# Substitutions in a minibinder against a DUF86 protein

The target was a DUF86 domain-containing protein from Pseudomonadota.

Target sequence: MKAETRDAAHLWDMREFARQSHRLVRRIAFARLQKDAVRRLALERALELLGEAARRVSSAFQVAHPEIDWRAIVGQRNVIAHAYGEISHRRLYDAARDRVPGLVASLDRLLGKD

Starting binder: MDEDAYDVYLRLMVQGRYGKSRYYRRLAREYRRRGDPRSLRIAELYEELAANQADWAAEASDLSPEDWAEKEREAERLLEEIDRIRRRR

The two are predicted to dock like this:
């Protein structure tokens, strides 16, 4: 199913903020992230913006593309807001390092590579 | 949000807005190459979207959150018009 024009705009934002989150962590160990408060805030904001963009994609498109874990992406604010912040940053780091590249590949296919 | 966190957030948004502007300019060129009146109208709307995103990026540090919301509403209106034209046949 082709994306409606509005869905494609939100998918583009998803891919952009996913790429930003990966760039923030791809060359560092978690221990370094723990010592870099500005980078931690940037990672939080990038993943929040990813979730906001995903929330705006139509439900019809989400149902048609179950290869994307929409619930995990949209709901990650609850994980970020967990009472144990350091544990939350580990999960954000692992997601951005390990899971986001697959998401970006899916979004590239859906948007048609430029 | 402290000043450092806001500066980082602002940089991420500016980066995203410029990238999206380039994306919309590419889409506009693709529609212009088709040449029919419907595609040319869509191309013009993508050019307006590209300008909207570039203006947003260029003005980001001077704009309030309310001003950012207006940039987003403008973009949404343009996207809706493109969808409307694409559905008309």
């Amino acid at each position: 199913m082709k994306a409606e024009t509005r869905d494609a705009a939100h998918l583009w934002d998803m891919r952009e903020f996913a790429r930003q989150s990966h760039r923030l962590v791809r060359r560092i160990a978690f221990a370094r992230l723990q010592k870099d408060a500005v980078r931690r805030l940037a990672l939080e904001r990038a993943l929040e913006l990813l979730g906001e963009a995903a929330r705006r994609v139509s439900s019809a498109f989400q149902v048609a593309h179950p290869e994307i874990d929409w619930r995990a992406i949209v709901g990650q604010r609850n994980v970020i807001a967990h009472a144990y912040g350091e544990i939350s940053h580990r999960r954000l780091y692992d997601a951005a390092r390990d899971r986001v590249p697959g998401l970006v590949a899916s979004l590239d296919r859906l948007l048609g590579k430029d | 949000m402290d000043e450092d966190a806001y500066d980082v957030y602002l940089r991420l948004m500016v980066q995203g807005r410029y990238g999206k502007s380039r994306y919309y300019r590419r889409l506009a060129r693709e529609y212009r190459r088709r040449g029919d009146p419907r595609s040319l109208r869509i191309a013009e709307l993508y050019e307006e979207l590209a300008a909207n995103q570039a203006d947003w990026a260029a003005e980001a540090s001077d704009l309030s959150p309310e001003d950012w919301a207006e940039k987003e509403r403008e973009a949404e209106r343009l996207l809706e018009e493109i969808d409307r034209i694409r559905r008309r046949r």

All structures and effects on binding described here were computed predictions, not measurements.

## R17K, G19K and Y23F

Binder R17 formed a salt bridge with target D13, while G19 grazed target W12 and Y23 rested against it. In short, this variant likely bound far worse.

K19 paired with target E16 but approached target R23, K17 lost the salt bridge, and F23 kept its contact. Repulsion between positive charges may have contributed. The starting binder remained the parent sequence, the basis for further substitutions.

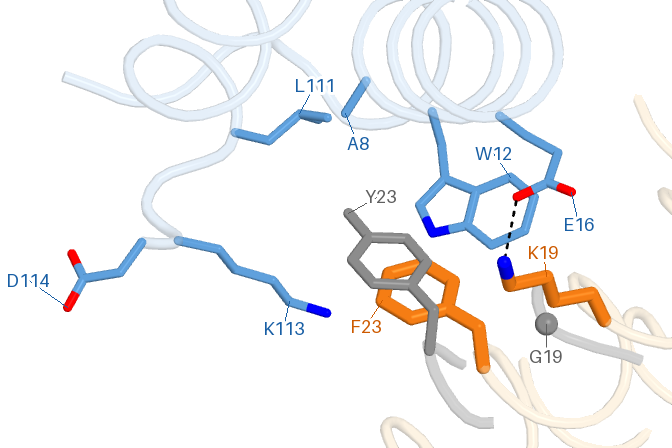
Y23F and G19K near target W12 and E16, with old side chains gray, new ones orange and target residues blue. Here and below, any dashes link polar atoms that lie close in one sampled model; the text counts only contacts that most of the models share.

## Y9H and G16N

Binder Y9 lay against target R45 and L49, and G16 brushed target W12, E16 and Q20. With both substitutions in place, the variant was predicted to outbind the parent sequence.

H9 hydrogen-bonded to target R45, while N16 hydrogen-bonded to target D13 and met target F17. These polar contacts plausibly helped, though neither was tested alone. Both substitutions were carried forward.

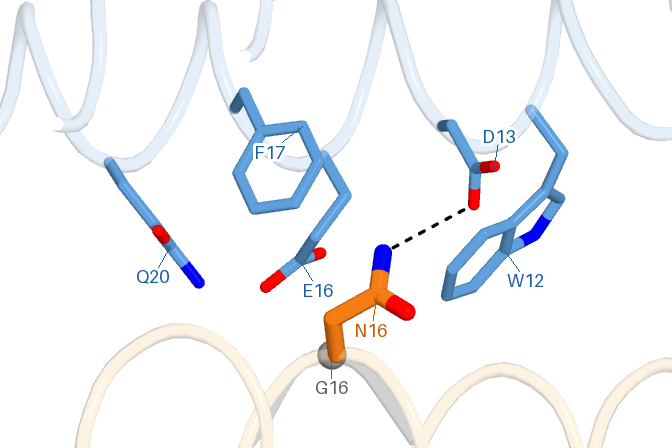
G16N among target W12, D13, E16, F17 and Q20.

## Q15A and I82F

Binder Q15 lightly touched target E16, Q20 and R23, and I82 contacted target T5. The pair weakened predicted binding and was dropped.

A15 no longer reached target R23. F82 still met target T5, but its bulk may have disturbed binder D83, which lost a hydrogen bond to the backbone of target R6.

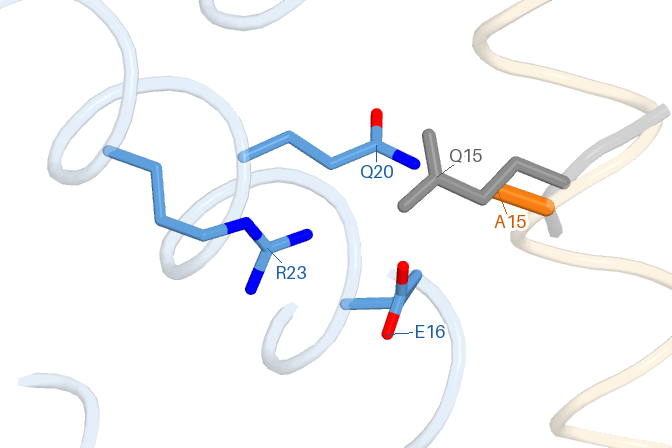
Q15A beside target E16, Q20 and R23.

## G19P and R26G

Binder G19 skimmed target W12, and R26 formed a salt bridge with target D114. The computed consequence was worse binding, so the parent sequence stayed.

P19 leaned on target W12, while G26 gave up the salt bridge. Proline and glycine both tend to destabilize helices and may have loosened the binder's first helix.

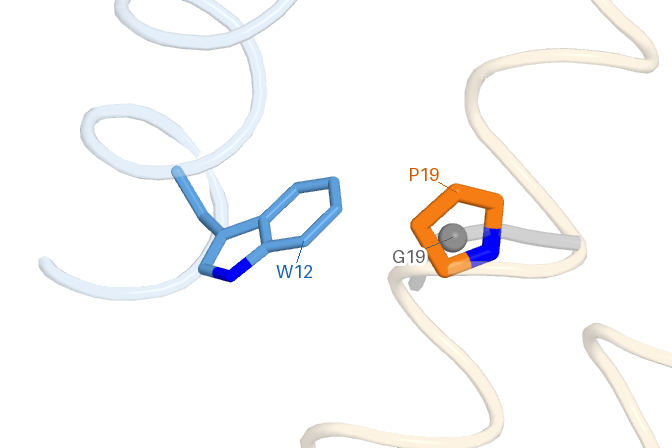
G19P beside target W12.

## N16Y, E76D and D83E

Binder N16 contacted target D13 and F17, E76 paired with target R6, and D83 hydrogen-bonded to target T5 and R6. The verdict was much weaker predicted binding, and nothing was kept.

Y16 spread across more of the target, but the shorter D76 lost its salt bridge and the longer E83 lost the backbone of target R6. Reach may have mattered as much as charge.

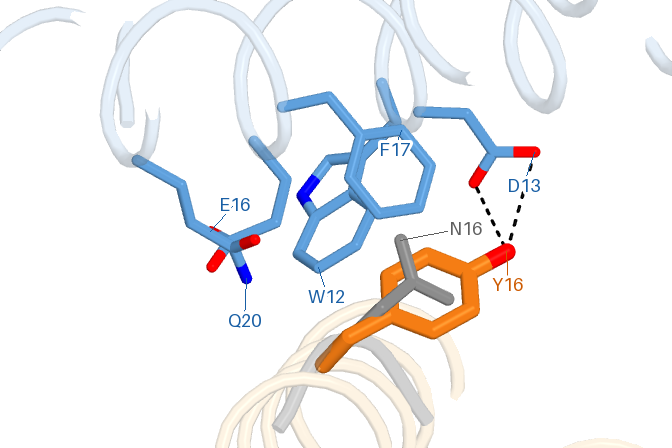
N16Y among target W12, D13, E16 and F17.

## L12Q and L79T

Binder L12 nestled against target R45, A46 and L49, and L79 against target T5 and A9. With these substitutions, the variant was expected to underperform the parent sequence and was set aside.

The pose shifted, leaving Q12 against target Q20 and T79 against target T5 and R6. Polar side chains probably replaced the leucines' nonpolar packing poorly.

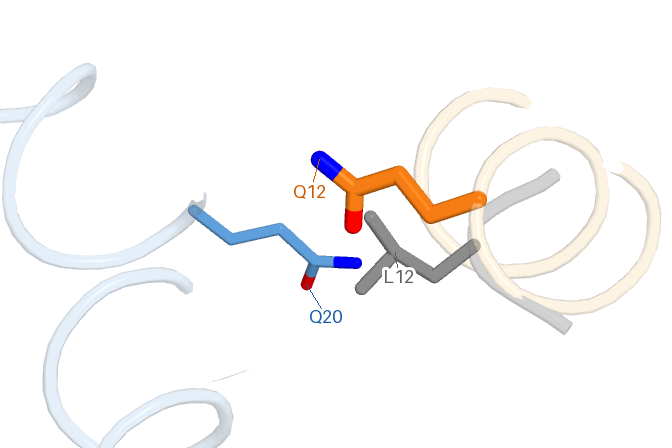
L12Q near target Q20, with the old binder laid onto the new pose.

## K20I, Y24W and Y46N

Binder K20 touched target W12, hydrogen-bonded to the backbone of target A9 and paired with target D13. Y24 and Y46 grazed target A9 and T5, respectively. The substitutions sharply weakened modelled binding and were discarded.

In a shifted pose, W24 and N46 hydrogen-bonded to target T5. I20 offered only nonpolar contact, so losing lysine's charged tip was a plausible cause.

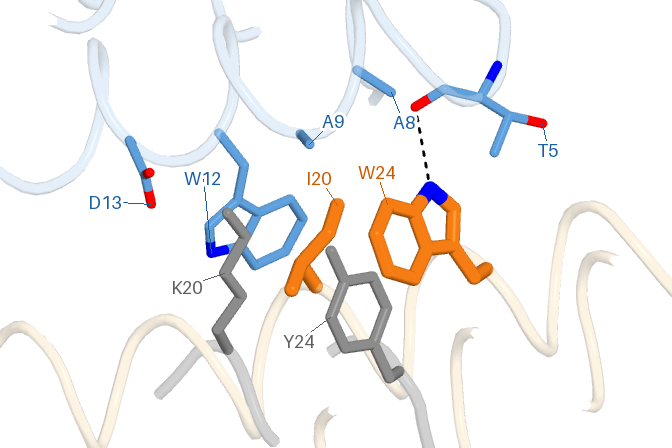
K20I and Y24W near target T5, A9, W12 and D13.

## Q15E, Y23W and E59R

Binder Q15 brushed target E16, Q20 and R23, Y23 met target W12 and D114, and E59 had no steady partner. Here the predicted consequence was improved binding.

Although close to the like charge of target E16, E15 gained a salt bridge with target R23 and a hydrogen bond to target Q20. W23 covered target A8, A9 and W12, while R59 stayed unengaged. Either the charge pairing or the broader ring could have helped. All three substitutions entered the parent sequence.

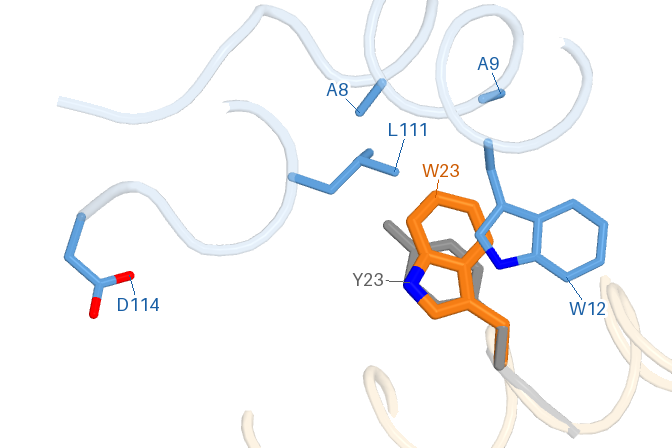
Y23W beside target A8, A9 and W12.

## L12I and S64T

Binder L12 contacted target Q20, R45, A46 and L49, while S64 sat in a loop without a steady partner. The short version was likely no change in binding, and neither was kept.

I12 met target F17, A42, R45 and A46, apparently trading one set of nonpolar contacts for a comparable one.

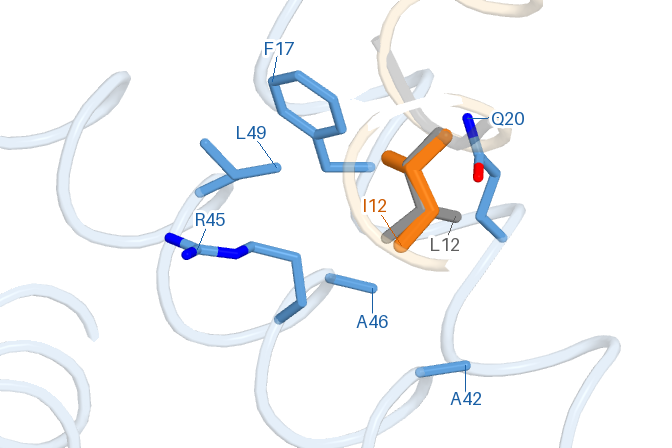
L12I among target F17, A42, R45 and A46.

## W23Y and Y46F

Binder W23 covered target A8, A9 and W12, and Y46 touched target T5. With both replaced, the variant was predicted to match the parent sequence, which stayed.

Y23 retained only target W12, and F46 still met target T5. Neither the larger ring at 23 nor the hydroxyl at 46 seemed essential, hinting that the earlier gain owed more to Q15E.

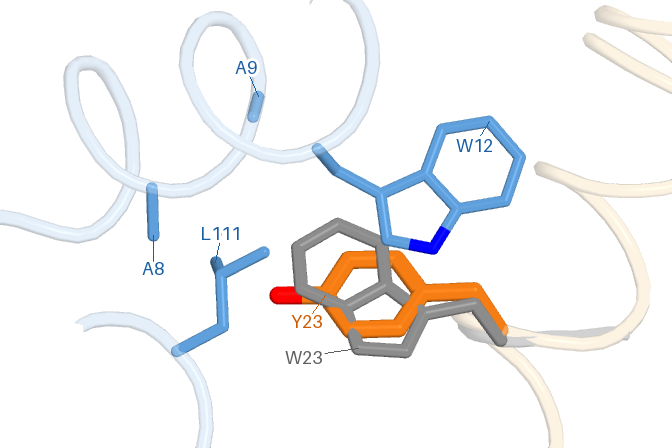
W23Y near target A8, A9 and W12.

## M13S, W23L and D83N

Binder M13 lay against target F17 and L49, W23 covered target A8, A9 and W12, and D83 held target T5 and R6. The set greatly weakened predicted binding and was rejected.

The binder adopted a different pose, with S13 and N83 scarcely touching the target and L23 missing target W12. Weakening several anchors together probably explained the move.

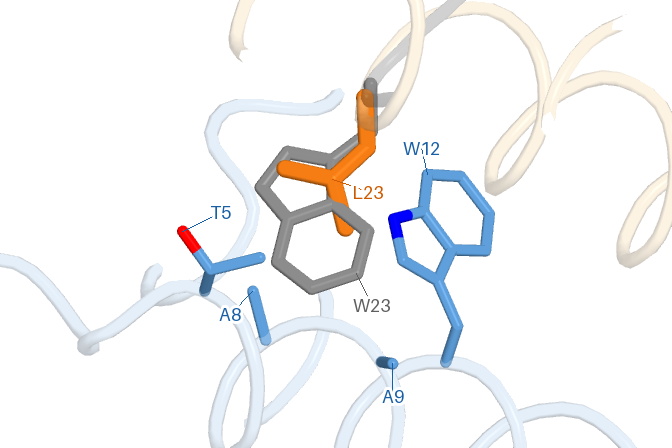
W23L near target A8, A9 and W12, with the old binder laid onto the new pose.

## D7E and L12I

Binder D7 had no steady contact, and L12 bridged target Q20 and the patch around target A46. As for computed binding, it held about level, and the parent sequence stood.

E7 found no partner, while I12 again reached target F17 and A42, consistent with similar hydrophobic side chains serving equally well.

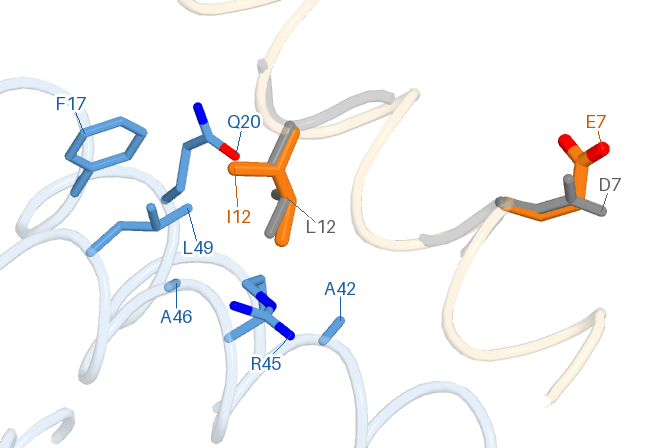
L12I and D7E, with target F17, Q20, A42 and A46.

## M1G and L12I

Binder M1 made no lasting contact, whereas L12 occupied the patch around target A46. In brief, predicted binding was about the same, and neither substitution was adopted.

G1 stayed free, and I12 met target F17, A42 and R45. As in the earlier isoleucine variants, binder E15 lost its hydrogen bond to target Q20, suggesting that bond was dispensable.

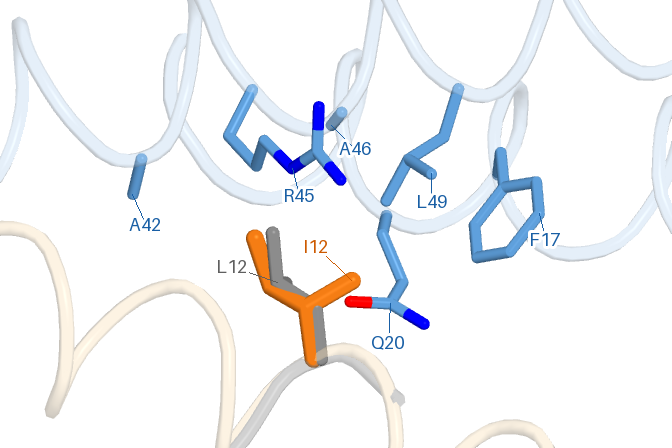
L12I beside target F17, A42 and R45.

## L12Q and Y24W

Binder L12 touched target Q20, R45, A46 and L49, and Y24 skimmed target A9. With these changes, the variant was expected to bind far less well than the parent sequence, which was retained.

W24 rested on target T5 and A9, but Q12 kept only target Q20. Vacating the nonpolar patch likely hurt, although W24 had also appeared in an earlier large loss.

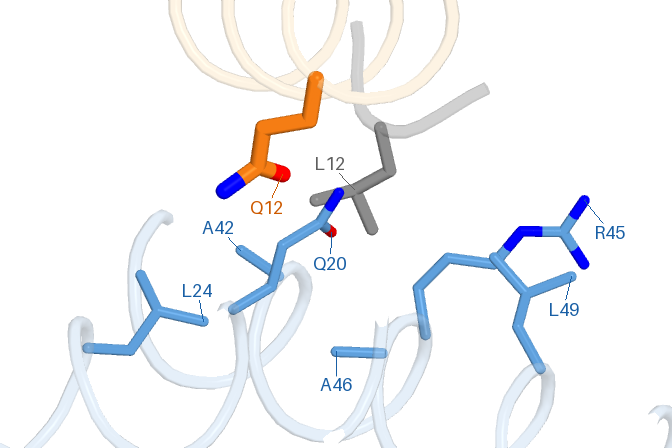
L12Q among target Q20, R45, A46 and L49.

## L12I, W23Y and Q53V

Binder L12 sat by target A46, W23 spanned target A8, A9 and W12, and Q53 lacked a steady partner. The substitutions had essentially no effect on predicted binding and were not kept.

I12 preserved nonpolar packing, Y23 stayed on target W12, and V53 remained unengaged. Conserving side-chain character seemed sufficient at the two contact positions.

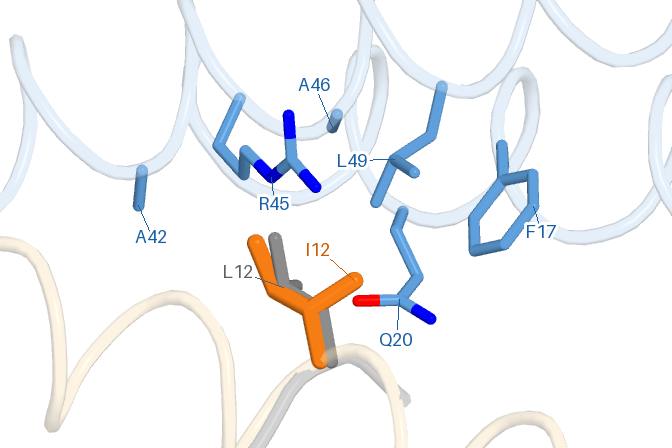
L12I near target F17, Q20, R45 and A46.

## L12N and E15H

Binder L12 filled the patch around target A46, while E15 engaged target Q20 and R23. The modelled consequence was worse binding, so both were dropped.

N12 touched only target Q20, and H15 made no steady contact. Losing hydrophobic packing along with a salt bridge was the likely cost.

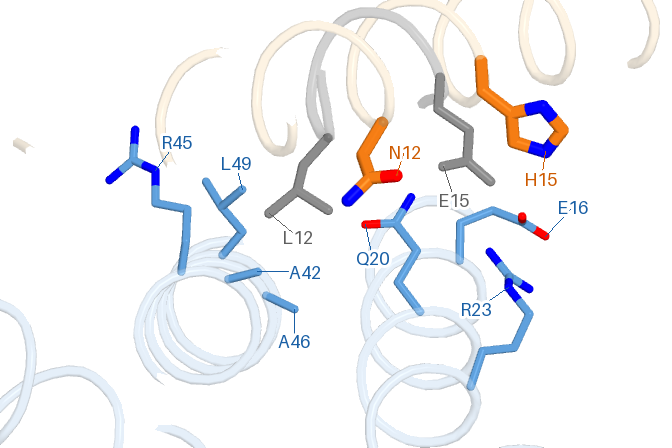
L12N and E15H near target Q20, R23 and A46.

## L12F, N16I and W23Y

Binder L12 lay by target A46, N16 hydrogen-bonded to target D13, and W23 covered target A8, A9 and W12. Put briefly, binding was predicted to worsen, and the parent sequence stayed.

F12 met target Q20 and L24, perhaps being too bulky for leucine's site. I16 could not form the side-chain hydrogen bond. Y23, still on target W12, had been tolerated before and was the less likely cause.

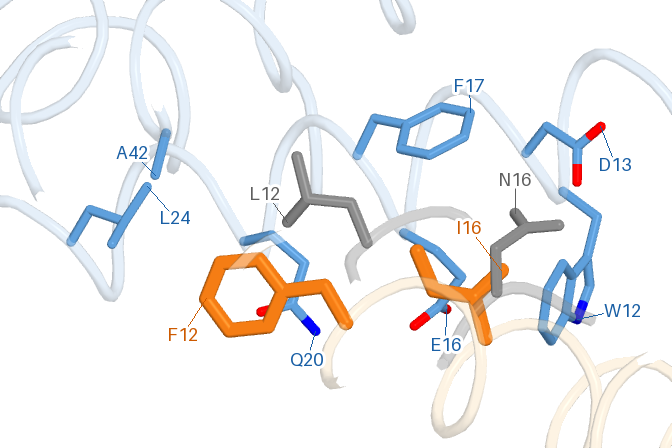
L12F and N16I near target D13, F17, Q20 and L24.

## V8F, E30Q and L79M

Binder V8 touched target L41 and A42, L79 touched target T5 and A9, and E30 had no steady partner. With all three changed, the variant was predicted to trail the parent sequence and was discarded.

F8 kept only target A42, M79 exchanged target A9 for R6, and Q30 stayed free. Binder L12 also lost contact with target R45, so the new ring may have crowded its neighbours.

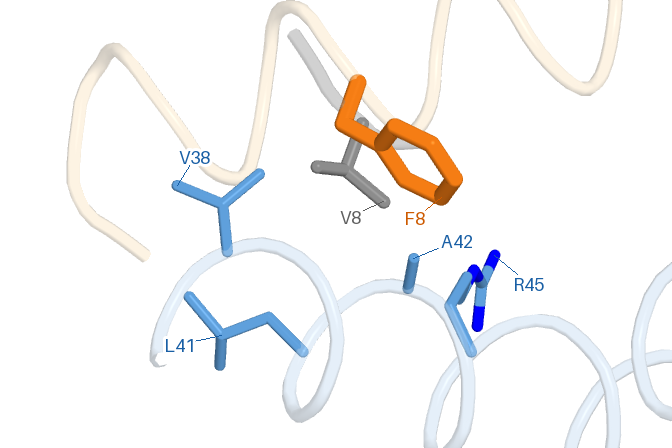
V8F beside target V38, L41, A42 and R45.

## N16F, W23S and E80D

Binder N16 contacted target D13 and F17, W23 covered target A8, A9 and W12, and E80 grazed target R6. These substitutions severely weakened predicted binding and were not adopted.

No reliable pose emerged, so contacts could not explain the result. Added bulk at 16 and a missing ring at 23 were both possible causes.

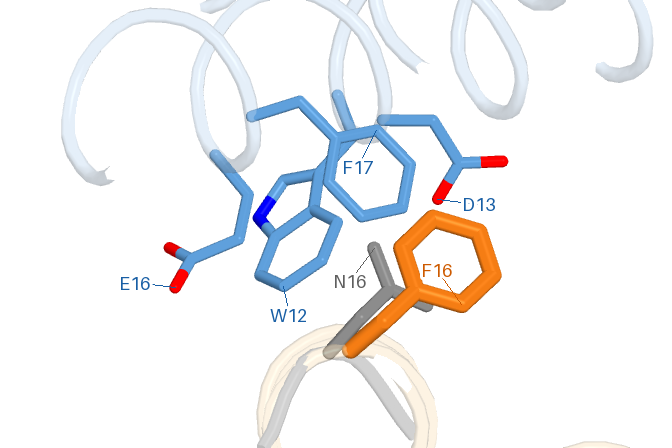
N16F near target W12, D13, E16 and F17, with the variant laid onto the earlier design's pose.

## What this target wanted from a binder

The best design carried Y9H, Q15E, G16N, Y23W and E59R. It was predicted to bind far better than the starting binder, through a confidently modelled interface.

Final sequence: MDEDAYDVHLRLMVENRYGKSRWYRRLAREYRRRGDPRSLRIAELYEELAANQADWAARASDLSPEDWAEKEREAERLLEEIDRIRRRR

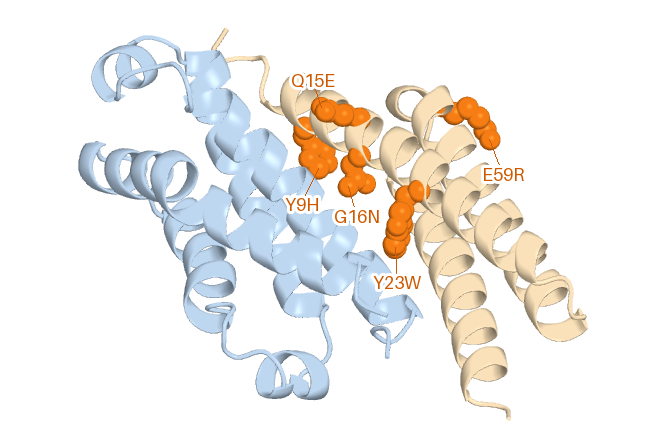
The final complex, with the target pale blue, the binder pale orange and side chains that differ from the start as orange spheres.

On the binder's first helix, the predictions favored moderately sized hydrophobic side chains: V8 against target L41 and A42, leucine or isoleucine at 12 near target A46, and M13 against target F17 and L49. Around these, they favored polar partners: H9 by target R45, E15 by target R23, and N16 and K20 by target D13. Either tryptophan or tyrosine at 23 suited target W12.

On the third helix, the favored design paired E72 with target R56 and E76 with target R6. Binder L79 and I82 rested against target T5, while D83 held the backbone of target T5 and R6.

The predictions disfavored variants with polar residues at binder position 12, aromatic bulk at 8, 12, 16 or 82, tryptophan at 24, helix-breaking residues in the first helix, or altered charge or reach at 15, 20, 76 and 83. Because every variant combined substitutions, these preferences for individual positions remained inferences.